# Tuning a minibinder against ribose-5-phosphate isomerase

The surface this binder covered on ribose-5-phosphate isomerase consisted of an exposed strand edge near the C-terminus, a neighbouring hydrophobic patch and a rim of charged side chains. The binder was an 87-residue miniprotein.

Target sequence: MNMNELKKRAAVEAVKQVKSGNVVGLGTGSTAYFAVEELGRLLREGILKDIVGVATSIETDTHARSLNIPMTDIDSVDSIDLAIDGADEVDPDLQLIKGKGAALLREKSTEILTSKFIVIVDESKIVSKLGTKDAVPVEITPFGWKQTQKRLSKYGEAVLRPSKEDASKPLVTDNGNYIIDLRFPEGISNPKEMDKELKLITGVVDHGLFIDMAHSVGLGMESRLMNR

Starting binder: MRKKPVKMPKLMKKLAKFFLKKLRKAEPGSEATAFVDYDPEDNTATFTLEAEVNGKKKKATVTVKDGKIVSESNISIEEIEEVLEEE

Predicted complex (target, then binder):
């Protein structure tokens, strides 16, 4: 069984919590992809009805529309019944790092509107301390980005994320912003305090620490032949 | 302020692994999912374990409030306590 099959299994189980009539936040990334696919299937087969999606990225919006999922914008809803997304890290208290896919701002903006934020991950994402595996993505305004990078550097190694298509240019988010990947040498001892500190830095829009936002975490596991 | 007596993702993995062992004769490549649903206002975590073994779906639930098991389904308190003592 490959990792994609485990992600798909967790995503399918998460989508079973969607009810007809729901407004659903649709995550971004390889794991969330399978949730969007399954939602599309359930709508196509008539199992679910009257679903409206809110996307966390232009990529997800395009994908969901290609599956004929009815979509609306974040400003057209008062709340979201549930949201399904992945994460880069999940710690013992269900705090998250997200944003490797460069969608953190729309993800956070969308996912804060629900009381049922379902996170689907594989085993590799479970960490004992946030920041030990991945850098924290920080979304910043382009203006003065080198100065913002210097301000972030007091916490660790701050690296401007390059475009995947042209490494000589910065990645530009759906919001027209840049990403600084901030690596903490010892991980993050107090994610709640770091969340506050990063939000106060001039030039920072938001960042990849999703604090006290997850309501459910799902994991796909494969049985191994254990008793030989 | 919040009481976190259980490392939720780690317990989720342990319970899923135990659940698969309990179902016996699991085929190589059999799959399980484990979800933890946490309500911070109640300090309540509900673990939902689901597996498919030999084409049949099996499900178990465990609810932990303030660090104490307050309900279970298709898994006994004794089995849960064994899982909590591992490690």
């Amino acid at each position: 069984m490959n990792m994609n099959e485990l992600k798909k299994r967790a995503a399918v189980e998460a989508v079973k919590q969607v009810k007809s009539g729901n407004v659903v936040g649709l995550g971004t990334g390889s794991t969330a992809y399978f949730a969007v696919e399954e939602l599309g299937r359930l709508l196509r087969e008539g199992i679910l009805k009257d679903i409206v999606g809110v996307a966390t990225s232009i990529e997800t919006d395009t994908h969901a529309r290609s599956l004929n999922i009815p979509m609306t914008d974040i400003d057209s809803v008062d709340s979201i019944d549930l949201a399904i997304d992945g994460a880069d890290e999940v710690d013992p208290d269900l705090q998250l790092i997200k944003g490797k896919g460069a969608a953190l701002l729309r993800e956070k903006s969308t996912e804060i509107l629900t009381s049922k934020f379902i996170v689907i991950v594989d085993e590799s994402k479970i960490v004992s301390k946030l920041g030990t595996k991945d850098a924290v993505p920080v979304e910043i305004t382009p203006f003065g980005w080198k100065q913002t990078q210097k301000r972030l550097s007091k916490y660790g190694e701050a690296v401007l994320r390059p475009s995947k298509e042209d490494a000589s240019k910065p990645l530009v988010t759906d919001n027209g912003n840049y990403i600084i990947d901030l690596r903490f040498p010892e991980g993050i001892s107090n994610p709640k305090e770091m969340d506050k500190e990063l939000k106060l830095i001039t030039g920072v829009v938001d960042h990849g620490l999703f604090i006290d936002m997850a309501h459910s975490v799902g994991l796909g596991m494969e049985s191994r032949l254990m008793n030989r | 302020m919040r009481k976190k007596p259980v490392k939720m993702p780690k317990l989720m993995k342990k319970l899923a692994k135990f659940f698969l062992k309990k179902l016996r004769k699991a085929e190589p490549g059999s799959e399980a999912t484990a979800f933890v649903d946490y309500d911070p206002e109640d300090n309540t975590a509900t673990f939902t374990l689901e597996a498919e073994v030999n084409g049949k779906k099996k499900k178990a639930t465990v609810t932990v409030k303030d660090g104490k098991i307050v309900s279970e389904s298709n898994i006994s308190i004794e089995e849960i306590e064994e899982v909590l003592e591992e490690e």

The binder's first strand paired with the target's backbone from H215 to S223, while its first helix lay across target residues P92, L94, I126, V217, L219 and M221. All structures and all effects on binding were computed, not measured. Each step started from the baseline, meaning the best design up to that point.

## Step 1: K10F

K10F was predicted to boost binding and became part of the baseline. The lysine, in the binder's first helix, had made no steady target contact, whereas phenylalanine rested against the target's I126, V127 and S128. The ring probably helped by covering a largely nonpolar loop.

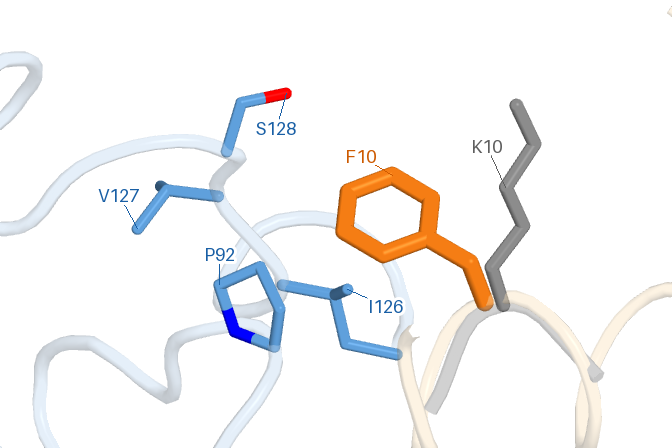
K10F beside target P92, I126, V127 and S128, with the old side chain gray, the new one orange and target residues blue. Here and below, any dashes link polar atoms that lie close in one sampled model; the discussion ignores those that don't recur across predictions.

## Step 2: V36L and I77K

Together, V36L and I77K were predicted to diminish binding and were dropped. On the binder's first strand, leucine kept valine's hydrogen bonds to target S216 and V217 but stopped packing against V217, suggesting a poorer fit. Position 77, in the binder's second helix, had no steady target contact either way, although an indirect effect remained possible.

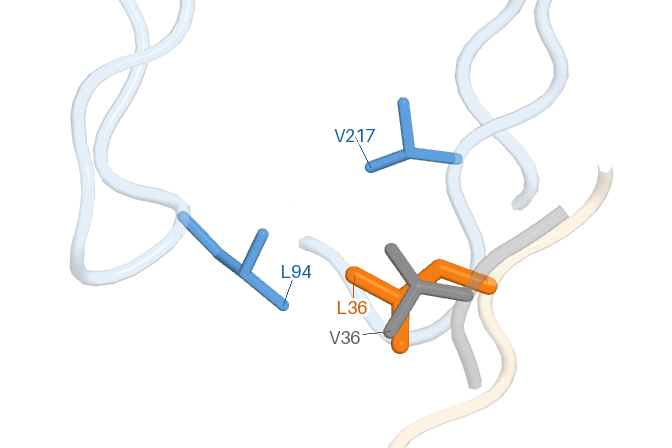
V36L near target L94 and V217.

## Step 3: A26I and S30T

A26I with S30T left predicted binding about the same, so the baseline stood. Binder loop position 26 had no lasting target contact before or after. At strand position 30, serine's backbone hydrogen bonds to target S223 gave way to a glancing touch. Binder R24 gained contact with that same residue, perhaps compensating.

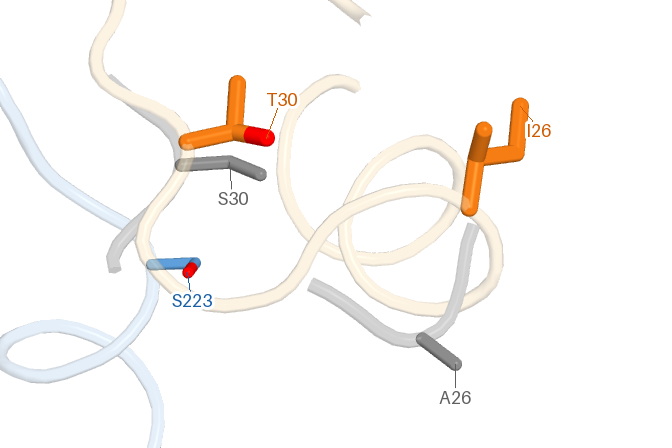
S30T and A26I with target S223.

## Step 4: L20T and V36T

The pair L20T and V36T was predicted to diminish binding sharply and was discarded. Binder L20, in the first helix, had covered target M221, E222 and S223, while binder V36 had sat against target L94 and V217. The variant could not be placed reliably, so its contacts were unknown. Adding hydroxyl groups at mostly hydrophobic sites may have been costly, but neither substitution was isolated.

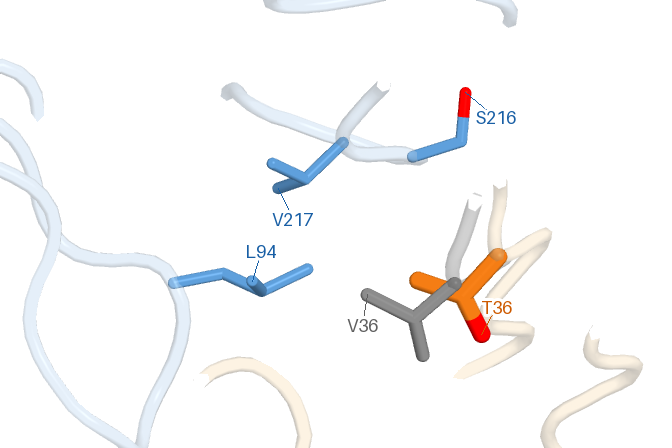
V36T with target L94, S216 and V217.

## Step 5: A16T and K17Q

A16T and K17Q, both in the first helix, were predicted to diminish binding greatly and were not kept. Threonine lost alanine's contact with target M221, and glutamine, replacing a lysine with no steady partner, only grazed target R224 and L225. Binder L20 also lost target M221. One reading is that the helix needed a small residue at 16 to sit close.

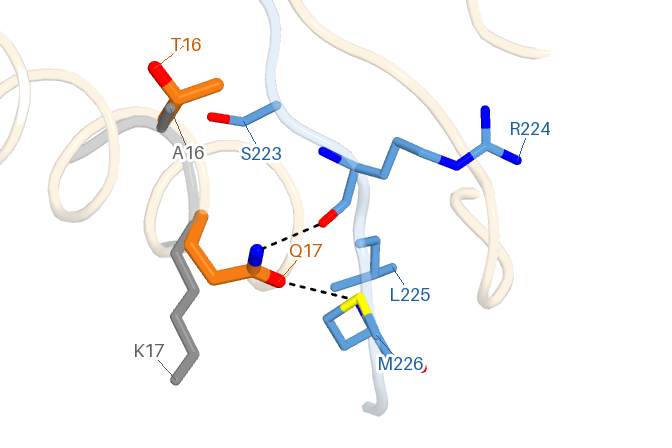
K17Q and A16T near target S223, R224, L225 and M226, with the old binder overlaid on the new pose.

## Step 6: E31P and V36L

Combining E31P with V36L was predicted to diminish binding severely, leaving the baseline in place. Proline still touched target R9 but gave up glutamate's salt bridge to it and the contact with target E222. Leucine again lost packing against target V217. Proline generally suits paired strands poorly, though either substitution could have accounted for the loss.

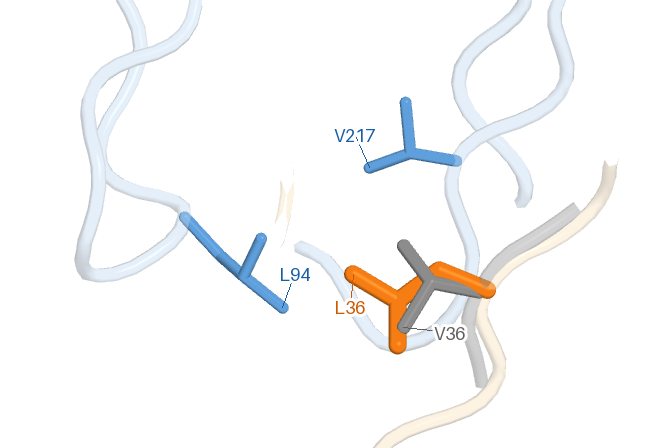
V36L alongside target L94 and V217.

## Step 7: V36L

Alone, V36L was predicted to diminish binding sharply and was rejected. Its backbone hydrogen bonds survived, but its packing against target V217 did not. Farther away, binder M8 lost its hydrogen bond to target P92, and binder P9 lost contact with target D91. The longer side chain may have disturbed how the helix was seated, despite looking like a conservative choice.

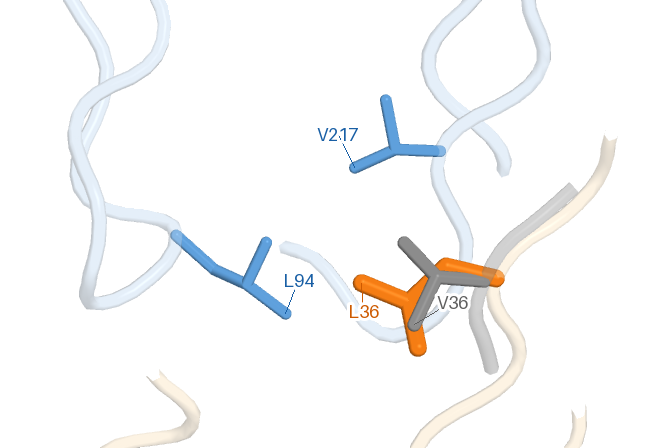
The V36L substitution with target L94 and V217.

## Step 8: K21H and S30N

K21H plus S30N was predicted to diminish binding substantially and was set aside. Binder helix position 21 went from no steady contact to brushing target L225. Asparagine lost serine's backbone hydrogen bonds to target S223, and binder E31 and V36 stopped packing against target R9 and L94, respectively. Step 3 had tolerated losing those hydrogen bonds, so the wider loosening may have mattered more.

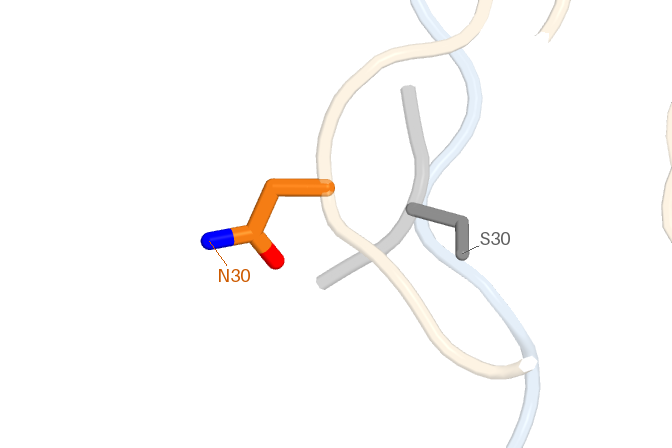
S30N with the old binder overlaid on the new pose and no target residue near enough to draw.

## Step 9: P9K and E31H

P9K and E31H were predicted to diminish binding by a wide margin, and neither was retained. Early in the first helix, proline had nestled among target D91, P92, L94 and I126; of these, lysine reached only P92. Histidine replaced the salt bridge to target R9 with a hydrogen bond. Both losses plausibly contributed.

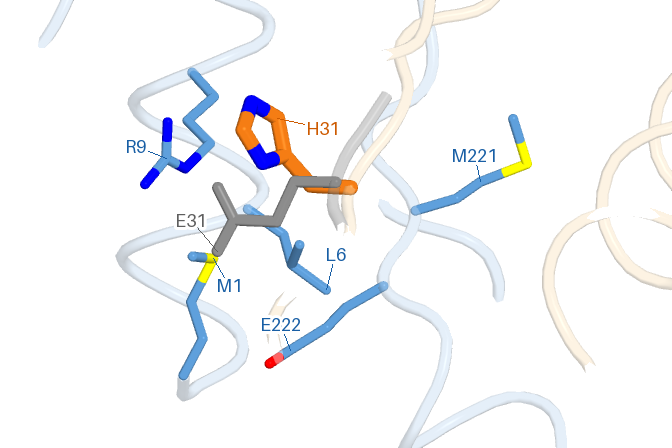
E31H among target M1, L6, R9, M221 and E222.

## Step 10: A32L and T33F

Predicted binding was essentially unchanged by A32L and T33F, which were not carried forward. Leucine preserved the strand's backbone hydrogen bond to target M221. Phenylalanine kept threonine's contacts with target R9 and E13 and added A10 and G220. The contacts did not explain why this extra coverage brought no net gain.

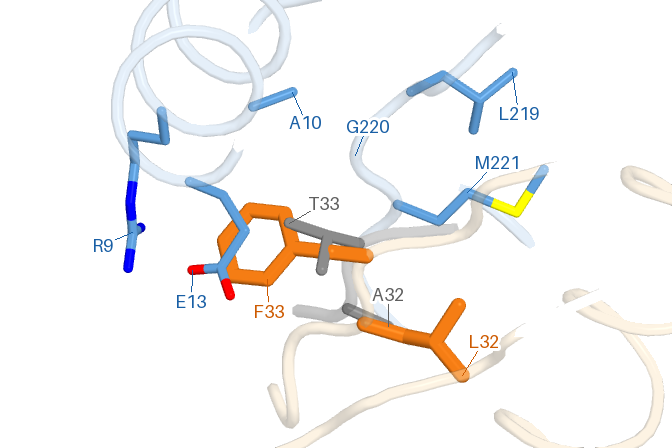
T33F and A32L with target R9, A10, E13, L219, G220 and M221.

## Step 11: K17Y and V36S

K17Y with V36S was predicted to diminish binding drastically and was dropped. No dependable bound arrangement emerged. Binder K17 had lacked a steady contact, whereas binder V36 had packed against target L94 and V217. A small polar serine would suit that patch poorly, but the tyrosine could not be ruled out as a cause.

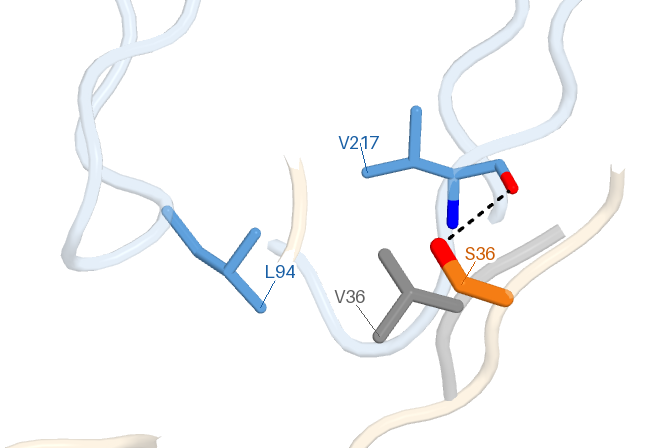
V36S near target L94 and V217.

## Step 12: A32P and K57R

The substitutions A32P and K57R were predicted to diminish binding greatly, so the baseline held. Proline, which has no backbone NH, lost alanine's hydrogen bond to target M221, and the backbone pairing of binder S30 with target S223 also broke. In the third strand, arginine stayed near the like-charged target K16, as lysine had. Disrupted strand pairing seemed the likelier cause.

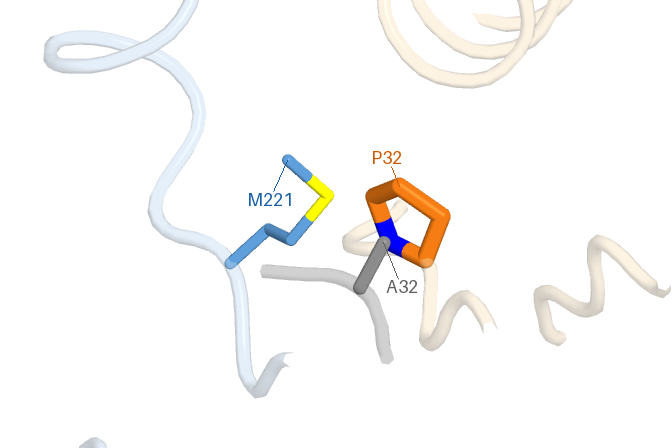
A32P beside target M221.

## Step 13: K13L and S30T

K13L and S30T were predicted to boost binding, and both joined K10F in the baseline. In the first helix, leucine gave up lysine's salt bridge to target E123, kept packing against target E123 and I126, and reached L219 as well. Threonine this time retained the backbone hydrogen bonds to target S223. Since S30T had been part of a neutral pair earlier, hydrophobic burial by leucine was a plausible but unproven explanation.

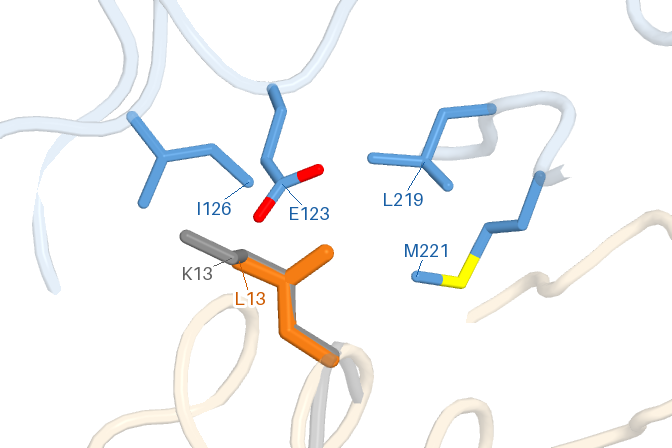
K13L with target E123, I126, L219 and M221.

## Step 14: V36L

On the updated baseline, V36L was predicted to diminish binding and was not adopted. Leucine kept the backbone hydrogen bonds but traded packing on target V217 for target L94, while binder L13 lost its new contact with target L219. Again, extra length on the strand appeared to interfere with the helix.

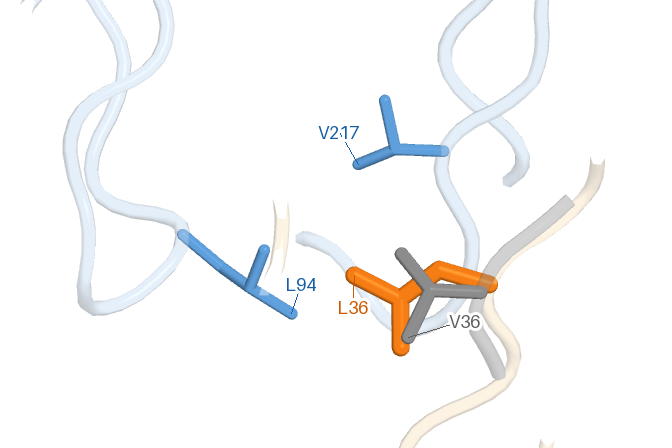
V36L next to target L94 and V217.

## Step 15: L20E

L20E was predicted to diminish binding severely and was discarded. Leucine had lain against target M221 and M226, whereas glutamate contacted only target S223. A carboxylate is costly to bury against methionines, which probably explained why this part of the helix lost its hydrophobic contacts.

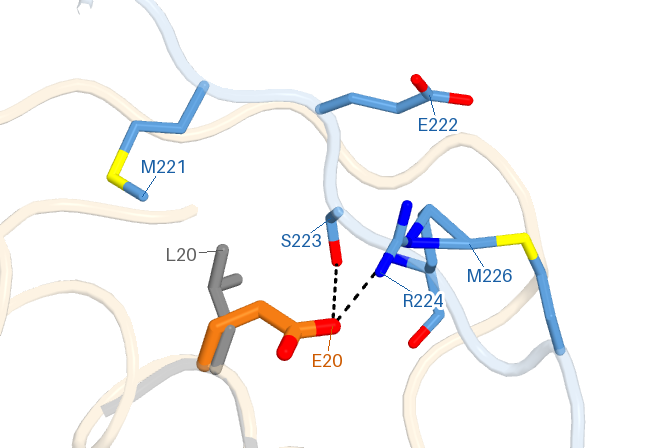
L20E near target M221, E222, S223, R224 and M226.

## Step 16: E27Y

The loop substitution E27Y was predicted to diminish binding sharply and was rejected. Glutamate had only skimmed target S223, and tyrosine found no steady partner. However, the binder shifted: its R24 engaged target S223, while its M8 lost target P92, D93 and L94. The local contacts did not explain that movement.

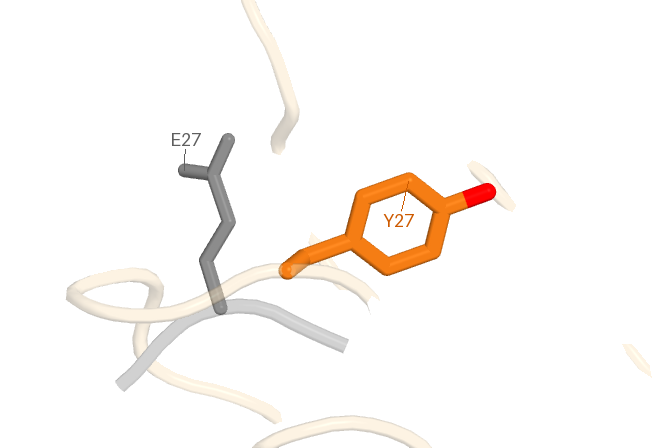
E27Y, with no target residue close enough to show.

## Step 17: P9S and A32I

P9S together with A32I was predicted to boost binding, and both were kept. Serine gave up much of proline's packing but still touched target I126 and formed hydrogen bonds to the backbone of target D91 and P92. Isoleucine, a good strand former, kept alanine's hydrogen bond to target M221 and added packing against it. Elsewhere, binder K4 gained a salt bridge to target D212, and binder L13 lost target L219. The two substitutions' contributions could not be separated.

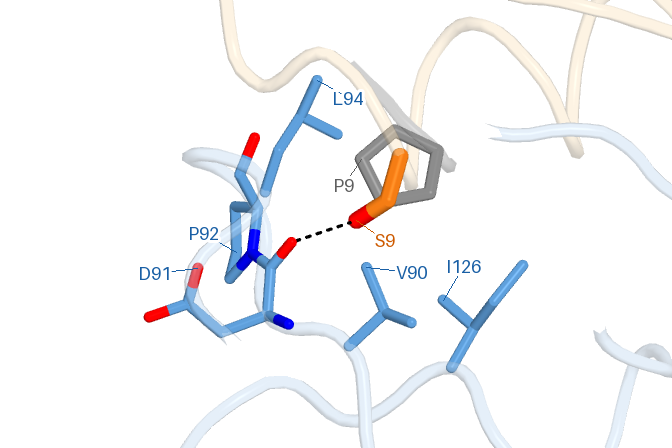
P9S among target V90, D91, P92, L94 and I126.

## The design with P9S, K10F, K13L, S30T and A32I

The best design came from step 17. Its five substitutions were together predicted to boost binding greatly over the start, and its interface was modelled with confidence.

Final binder: MRKKPVKMSFLMLKLAKFFLKKLRKAEPGTEITAFVDYDPEDNTATFTLEAEVNGKKKKATVTVKDGKIVSESNISIEEIEEVLEEE

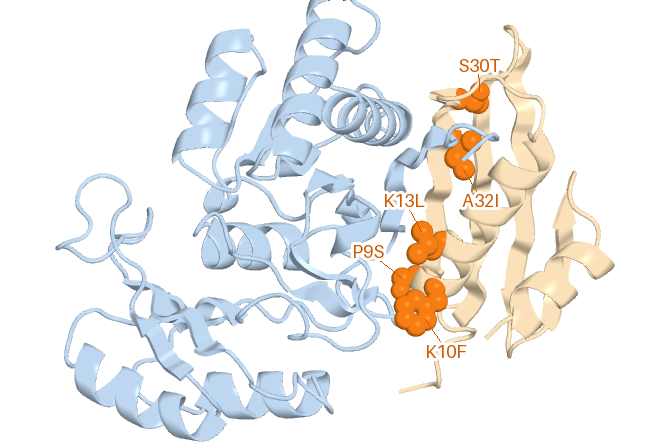
The final complex, with the target pale blue, the binder pale orange and side chains that differ from the start as orange spheres.

## What this target wants from a binder

The predictions favored unbroken backbone pairing between binder residues 29 to 38 and the target's H215 to S223 edge. On that binder strand they favored valine at 36, glutamate at 31 facing target R9, and isoleucine at 32 against target M221, although the last arrived together with P9S.

On the binder's first helix, the clearest predicted gain came from an aromatic ring at 10, over target I126 to S128. The favored helix also had a hydrogen-bonding serine at 9, leucine at 13, a small alanine at 16 and a hydrophobic leucine at 20; among these, only position 20 was changed alone.

The predictions argued directly against V36L, L20E and E27Y in the binder. With less certainty, because the substitutions came in pairs, they also disfavored proline in the pairing strand, polar residues at 36, lysine at 9, threonine at 16 or 20, and asparagine at 30.